Editing a nanobody against a PucR family regulator

The surface this nanobody covers is mostly helical, with short loops, and mixes hydrophobic side chains with charged ones. It belongs to a PucR family transcriptional regulator from Tissierellia, possibly one domain of the protein. All structures and binding effects here are computed, not measured, and may be mistaken.

Target sequence: MENIKQKSFRKSYNKIYHLLKEPDGEELIDTLKVYLESESNSNIAAKKLFIHSNTVRYRIAKIQQICGIDLEDPMERLKIEISLKFIDLFNGESRE

Starting nanobody: EVQLVESGGGLVQAGGSLRLSCVASGITISGKNMAWYRQPPGNERDWVATIYKEEPIYADSVKGRFTVSRDNAKNTLYLQMNSLEPEDTATYYCWDLKSKIWGQGTLVTVSS

Predicted complex (target, then binder):
């Protein structure tokens, strides 16, 4: 059971890897994290990121195209949220 | 002033190896997300590899042949290129994903 869940997570993790090909990939990942933490609301995310909400909408659209994901799908959102947290834990990097 | 300076390029025979260096100044690269890109003559810049949260990922065309690494004490990012092919001929650039700074590039020419 654990191995099956780990394999599913790795497949979702691979979708996020497509952002790392982009020169702005870190910025896109950061925007995605804040967007998901903001109830998928571009206005709330924009305030947290200190940018215009149109910029958030642009980046979210770009993320969906690059990764081939649909963030309107609640199950896909959940898988992406888990994948993003696992990237931080898997790397074992200092938090500060 | 933030600068990235690539070096180690040159002329090499197909099947050969080169190690590129990207020396950073004005920033510390330890823990940073960094990438390598290349621009073949007369073509657009292509992604080669990224190190993200210390995990390297590679373009399919270089996987198994190229290795990205860093030496934090020297503030230097490396690209080890093995089994070079003429298609690898390009100017190679390093990239800091956070500060969005390009270096000047280093030319690699692989002859058949």
């Amino acid at each position: 059971m654990e191995n099956i869940k780990q394999k599913s997570f790795r497949k979702s993790y691979n979708k996020i890897y497509h952002l790392l090909k982009e020169p702005d990939g870190e910025e896109l990942i950061d925007t995605l994290k804040v967007y998901l933490e903001s109830e998928s609301n571009s206005n709330i995310a924009a305030k947290k990121l200190f940018i215009h909400s149109n910029t958030v909408r642009y980046r979210i659209a770009k993320i969906q195209q690059i990764c081939g994901i649909d963030l309107e799908d609640p199950m896909e959102r959940l898988k992406i949220e888990i994948s993003l947290k696992f990237i931080d834990l898997f790397n074992g990097e200092s938090r500060e | 002033e933030v600068q990235l300076v690539e070096s180690g390029g040159g002329l090499v025979q197909a099947g050969g190896s080169l190690r590129l260096s990207c020396v950073a100044s004005g920033i510390t690269i330890s823990g940073k997300n960094m990438a390598w890109y290349r621009q073949p003559p007369g073509n657009e810049r292509d992604w080669v590899a990224t190190i993200y949260k210390e995990e390297p990922i590679y373009a399919d065309s270089v996987k198994g042949r190229f290795t990205v690494s860093r030496d934090n004490a020297k503030n230097t990012l490396y690209l080890q290129m093995n089994s070079l092919e003429p298609e690898d001929t390009a100017t190679y650039y390093c990239w800091d994903l956070k500060s969005k700074i390009w270096g000047q590039g280093t030319l690699v020419t692989v002859s058949s």

Numbering runs sequentially along each chain, not by an antibody scheme. Edited residues are the binder's, and their contact partners are the target's. CDR1, CDR2 and CDR3 are the nanobody's binding loops. Each variant is compared with the running best, initially the starting design.

1. What happens with tyrosine 52 to arginine and leucine 97 to threonine? In CDR2, Tyr52 rests on target Leu20, Ile29 and Ile87; in CDR3, Leu97 lies against Glu26. Result: The pair is expected to hurt greatly, leaving no reliable pose. Arginine may suit that hydrophobic patch poorly, though either edit could be responsible.

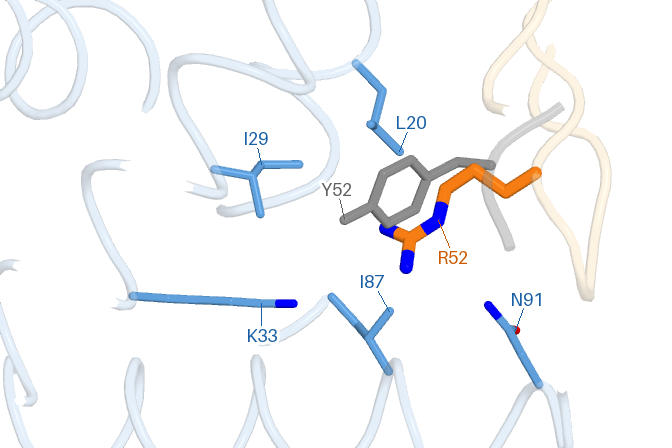
Tyrosine 52 to arginine, overlaid on the earlier pose near Leu20, Ile29 and Ile87, with the old side chain gray, the new orange and target residues blue. In every panel, a dashed line is a polar contact in that particular model; the text goes by what most predictions agree on, which may be fewer bonds.

2. How does glutamate 54 to glutamine fare? This CDR2 residue only grazes target Asn91. Result: Removing the charge is expected to hurt. Glutamine still grazes Asn91, while binder Lys53 loses its packing on Ile87 and its backbone hydrogen bond to Asn91. These losses need not be the cause.

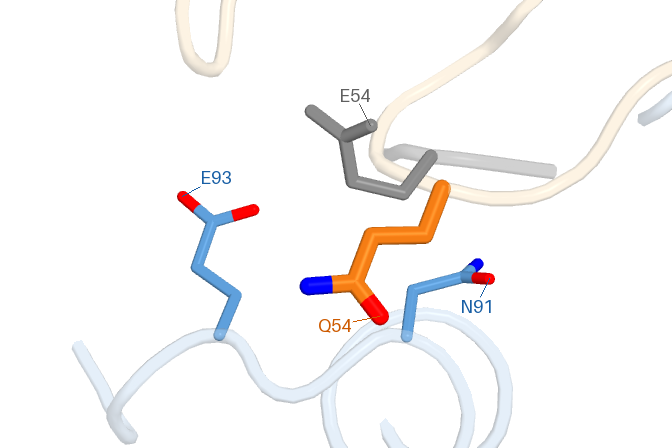
Glutamate 54 to glutamine, beside target Asn91 and Glu93.

3. What about tyrosine 52 to leucine with lysine 100 to tyrosine? Tyr52 covers the hydrophobic patch, and Lys100 in CDR3 forms a salt bridge with target Glu27. Result: These edits are expected to hurt badly, and the pose becomes uncertain. Giving up the ring, the charge pair or both may explain it.

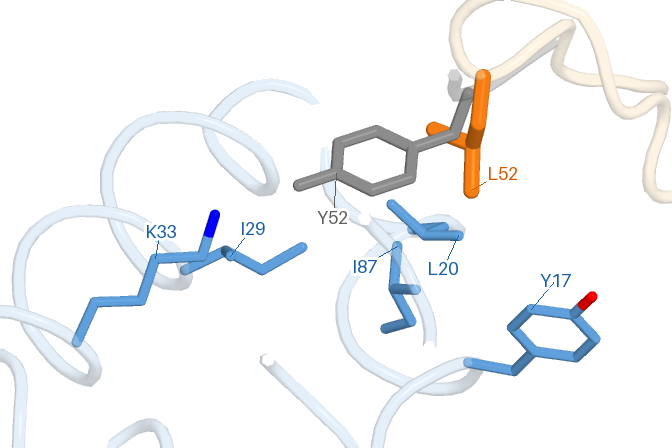
Tyrosine 52 to leucine, overlaid on the earlier pose near target Leu20, Ile29 and Ile87.

4. What does threonine 50 to isoleucine do? Thr50 in CDR2 touches target Leu20 and hydrogen bonds to its backbone. Result: This edit alone is expected to hurt greatly, with no dependable placement. Isoleucine is bulkier and lacks the hydroxyl, so it probably leaves a backbone group without its partner.

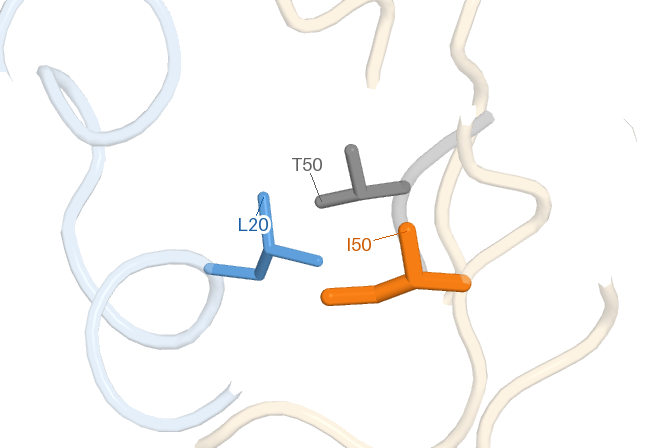
Threonine 50 to isoleucine, beside target Leu20.

5. What follows from threonine 50 to serine, tyrosine 52 to aspartate and glutamate 54 to tyrosine? The old residues meet Leu20, the hydrophobic patch and, faintly, Asn91. Result: The trio is expected to hurt severely, and no clear pose emerges. Serine keeps a hydroxyl, so aspartate's charge on a greasy surface is a likelier, unproven, cause.

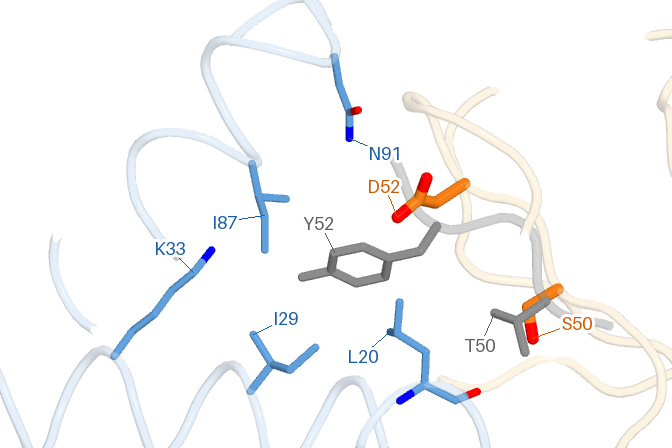
Tyrosine 52 to aspartate and threonine 50 to serine, overlaid on the earlier pose near target Leu20, Ile29 and Ile87.

6. How do lysine 53 to histidine and glutamate 55 to tyrosine fare in CDR2? Lys53 pairs with target Asp88 and touches Ile87 and Asn91, close to the like-charged Lys33. Glu55 packs against and hydrogen bonds to Tyr13 and Tyr17. Result: They are expected to hurt greatly, leaving the placement unresolved. A lost salt bridge or two bulky rings could be responsible.

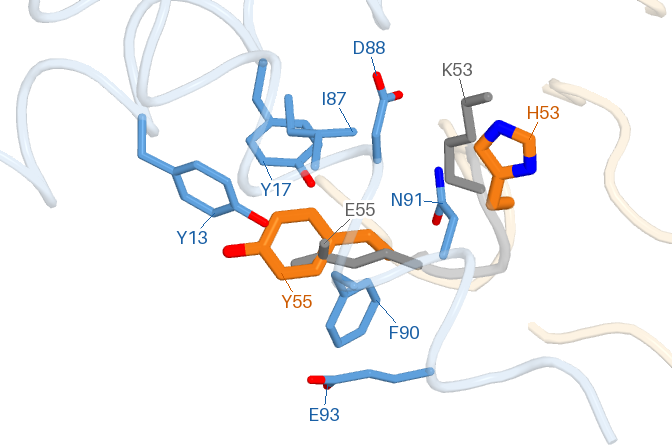
Lysine 53 to histidine and glutamate 55 to tyrosine, near target Tyr13, Tyr17 and Asp88.

7. What about asparagine 33 to histidine? Asn33 in CDR1 lies against target Glu26 and hydrogen bonds to it. Result: The swap is expected to hurt badly, with no trustworthy pose. Histidine can also donate a hydrogen bond, so its size or geometry may be the trouble.

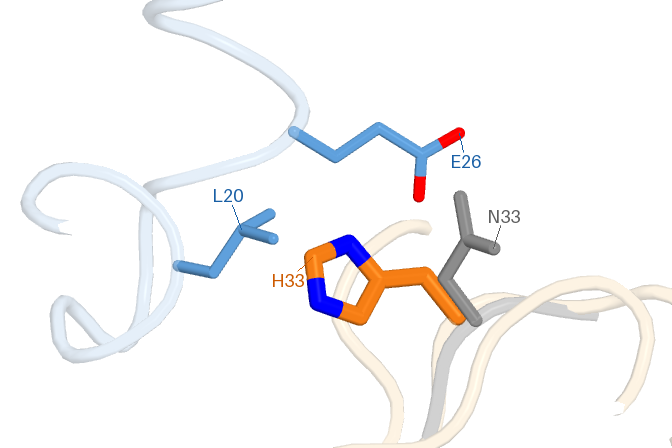
Asparagine 33 to histidine, overlaid on the earlier pose near target Leu20 and Glu26.

8. What does glutamate 54 to asparagine do? Glu54 has just its faint contact with target Asn91. Result: It is expected to make little difference and is not kept. Asn54 remains marginal, and binder Glu55 now touches Asn91. Binder Lys53 loses the same contacts as in variant 2, so those losses alone cannot explain that earlier setback.

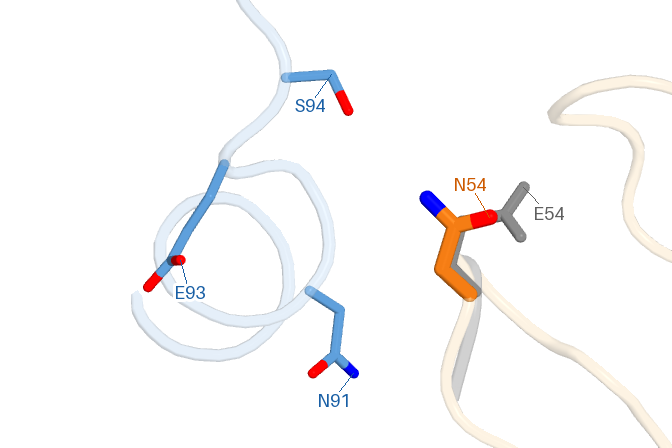
Glutamate 54 to asparagine, near target Asn91, Glu93 and Ser94.

9. How about glutamate 54 to tyrosine with leucine 97 to serine? Glu54 brushes target Asn91, and Leu97 rests on Glu26. Result: Together they are expected to hurt greatly, and the binder finds no settled position. Serine may offer too little packing, or tyrosine too much bulk.

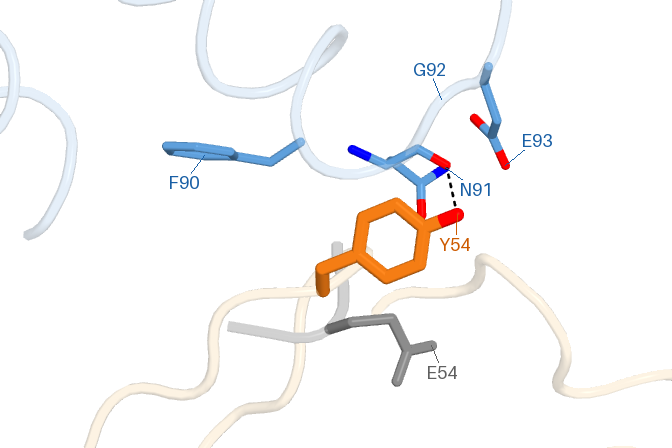
Glutamate 54 to tyrosine, near target Phe90, Asn91 and Glu93.

10. What comes of glutamate 54 to glutamine, glutamate 55 to leucine and isoleucine 57 to valine, all in CDR2? Glu54 skims Asn91, Glu55 bonds to Tyr13 and Tyr17, and Ile57 rests on Tyr17. Result: The combination is expected to help and becomes the running best. Leu55 packs on target Tyr13 and Phe90, and Val57 on Tyr17 and Leu20. Binder positions 52, 54 and 55 gain hydrogen bonds to Asn91, and binder Lys53 pairs with Glu93. Leucine plausibly suits the aromatic surface better than a charge, though no edit earns sole credit. Gln54 is expected to hurt alone, so context matters.

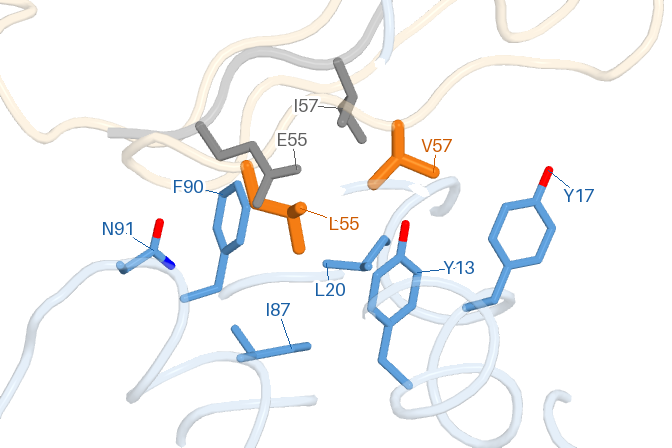
Glutamate 55 to leucine and isoleucine 57 to valine, among target Tyr13, Tyr17, Leu20 and Phe90.

11. What happens with tyrosine 52 to lysine and glutamine 54 to asparagine? Tyr52 covers the hydrophobic patch, and both hydrogen bond to target Asn91. Result: The pair is expected to hurt severely, with no credible pose. A charge on the patch is again suspect, although the shorter amide could contribute.

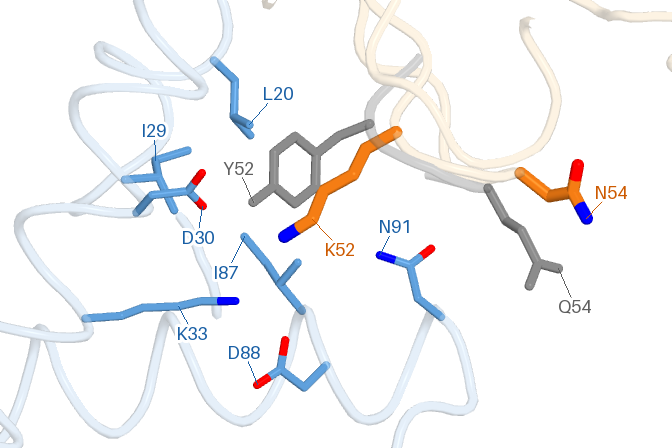
Tyrosine 52 to lysine and glutamine 54 to asparagine, overlaid on the earlier pose near target Leu20, Ile87 and Asn91.

12. What about glutamine 54 to glutamate, leucine 55 to glutamate and tyrosine 58 to alanine? Gln54 bonds to Asn91, Leu55 touches Tyr13 and Phe90, and the backbone of Tyr58 in CDR2 bonds to Tyr17. Result: This set is expected to hurt greatly. Glu54 only skims Asn91, Glu55 bonds to Tyr17 and Asn91, and Ala58 makes no lasting contact. Binder Thr50 also loses its bond to Leu20. The new polar contacts apparently fail to repay these losses.

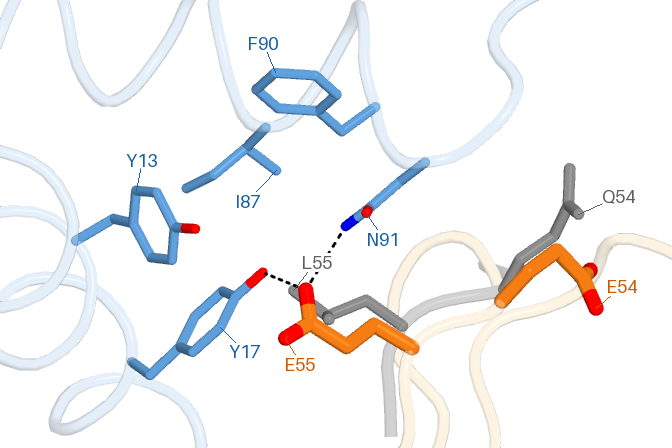
Leucine 55 and glutamine 54 each to glutamate, near target Tyr13, Tyr17 and Asn91.

13. How do lysine 53 to arginine, glutamine 54 to glutamate and leucine 55 to phenylalanine fare? Lys53 pairs with target Glu93, Gln54 bonds to Asn91, and Leu55 sits against Tyr13 and Phe90. Result: They are expected to hurt badly, leaving the pose in doubt. Two larger side chains and an added charge may disturb the loop's fit.

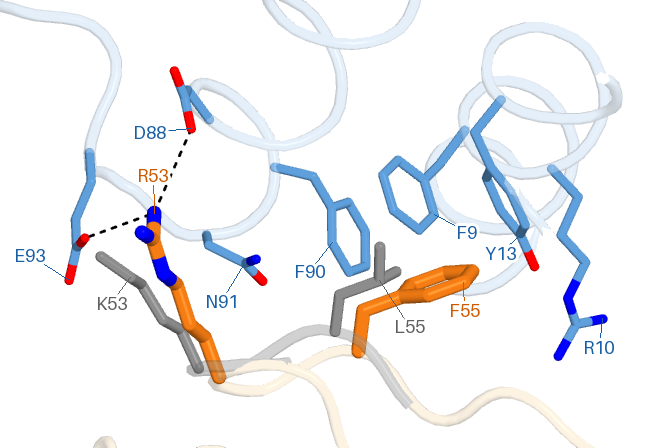
Leucine 55 to phenylalanine and lysine 53 to arginine, near target Tyr13, Phe90 and Glu93.

14. What follows from asparagine 33 to histidine with tyrosine 52 to leucine? Asn33 bonds to target Glu26, and Tyr52 covers Leu20, Ile29 and Ile87. Result: The two are expected to hurt greatly, with no firm placement. His33 could account for that, as in variant 7, so little is learned about leucine.

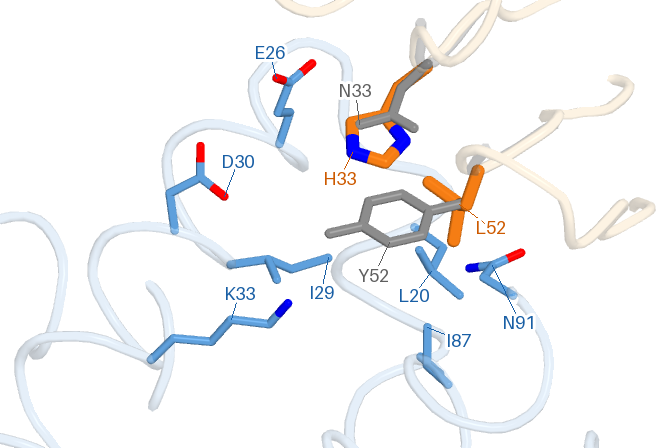
Tyrosine 52 to leucine and asparagine 33 to histidine, overlaid on the earlier pose near target Leu20, Glu26 and Ile29.

15. What does leucine 55 to phenylalanine do alone? Leu55 lies against target Tyr13 and Phe90, with its backbone bonded to Asn91. Result: The ring is expected to hurt greatly. It keeps Phe90 but trades Tyr13 for Phe9, and binder positions 52, 54, 55 and 58 lose hydrogen bonds. The extra bulk probably displaces the loop.

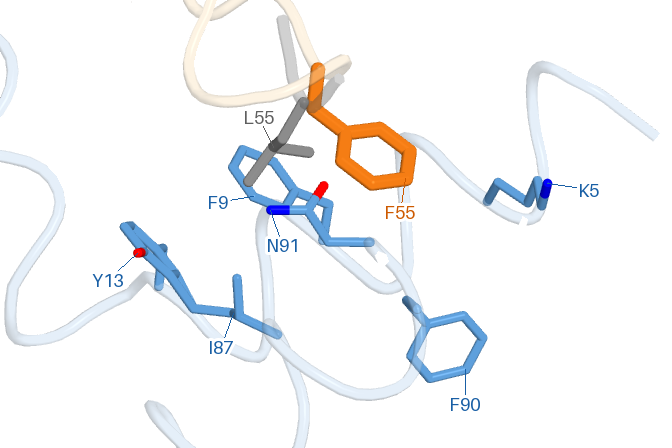
Leucine 55 to phenylalanine, near target Phe9, Tyr13 and Phe90.

16. And lysine 53 to arginine with glutamine 54 to glutamate? Lys53 touches Asn91 and pairs with Glu93, while Gln54 bonds to Asn91. Result: This pair is expected to hurt. Arg53 touches Asn91 without the salt bridge, and Glu54 only brushes Phe90 and Asn91. The lost polar contacts are a plausible reason.

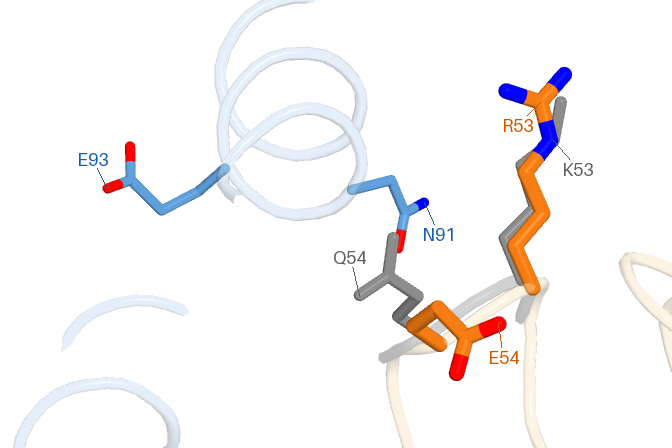
Lysine 53 to arginine and glutamine 54 to glutamate, beside target Asn91 and Glu93.

17. What comes of proline 56 to leucine and lysine 98 to histidine? Pro56 in CDR2 has no lasting contact, and Lys98 in CDR3 rests on target Glu26. Result: These edits are expected to help, and both enter the running best. Leu56 touches target Ser94, His98 hydrogen bonds to Glu26 through backbone and side chain, and binder Lys53 regains its salt bridge with Asp88. The added bonds or a less constrained CDR2 may explain the gain.

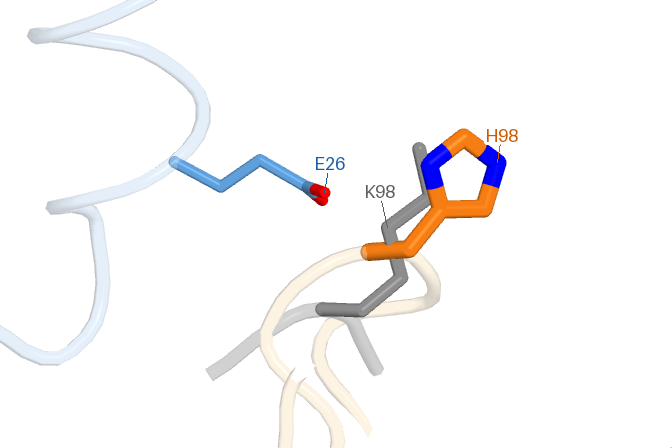
Lysine 98 to histidine, beside target Glu26.

18. How does valine 57 to threonine fare? Val57 now nestles among target Tyr13, Tyr17 and Leu20. Result: It is expected to hurt severely, and no reliable pose remains. The shapes are similar, so a hydroxyl replacing a methyl in hydrophobic surroundings is the likely cause.

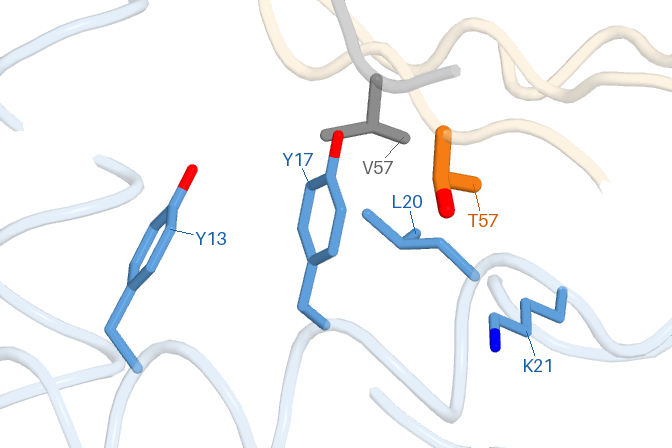
Valine 57 to threonine, among target Tyr13, Tyr17 and Leu20.

19. What about lysine 32 to asparagine? This CDR1 residue has no persistent contact with the target. Result: The edit is expected to help and joins the running best. Asn32 makes no steady contact either, so the contacts do not explain the gain.

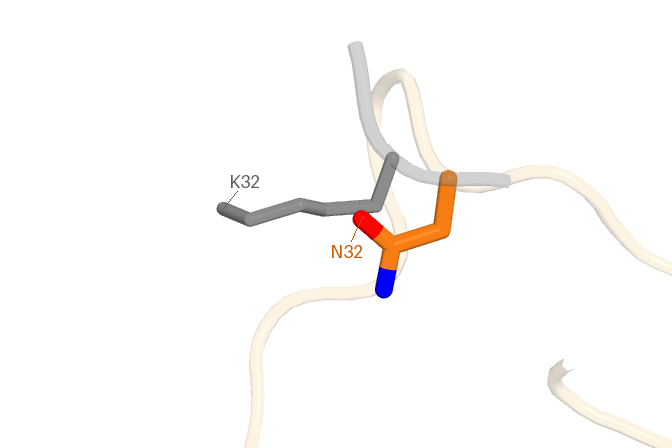
Lysine 32 to asparagine, with no target residue close enough to draw.

The best design overall is variant 19, carrying Asn32, Gln54, Leu55, Leu56, Val57 and His98. It is predicted to bind far better than the start, with a confidently modelled interface.

Final nanobody: EVQLVESGGGLVQAGGSLRLSCVASGITISGNNMAWYRQPPGNERDWVATIYKQLLVYADSVKGRFTVSRDNAKNTLYLQMNSLEPEDTATYYCWDLHSKIWGQGTLVTVSS

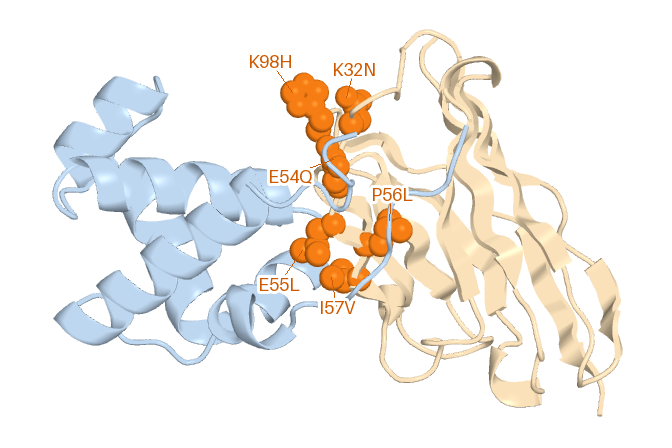
The final complex, with the target pale blue, the binder pale orange and changed side chains as orange spheres.

The predictions favor fitted hydrophobic side chains in CDR2: leucine at binder position 55 against target Tyr13 and Phe90, valine at 57 against Tyr13 and Leu20, and tyrosine at 52 over Leu20, Ile29 and Ile87. Every variant replacing Tyr52 fares badly, though all carry other edits.

They also favor compact hydrogen-bonding residues, with binder Thr50 at the Leu20 backbone and Asn33 at Glu26. Binder Leu97 and His98 meet Glu26 too, and Lys100 pairs with Glu27. The never-edited binder residues Tyr37, Trp95 and Trp102 pack on target Pro23, while binder Trp47 covers Tyr17 and Lys21 and binder Asp60 pairs with Arg10.

The predictions argue against phenylalanine at 55, a hydroxyl at 57, isoleucine at 50, histidine at 33 and, less directly, a charge at 52. Position 54 depends on its neighbors, with glutamine favored only alongside the edits at 55 and 57.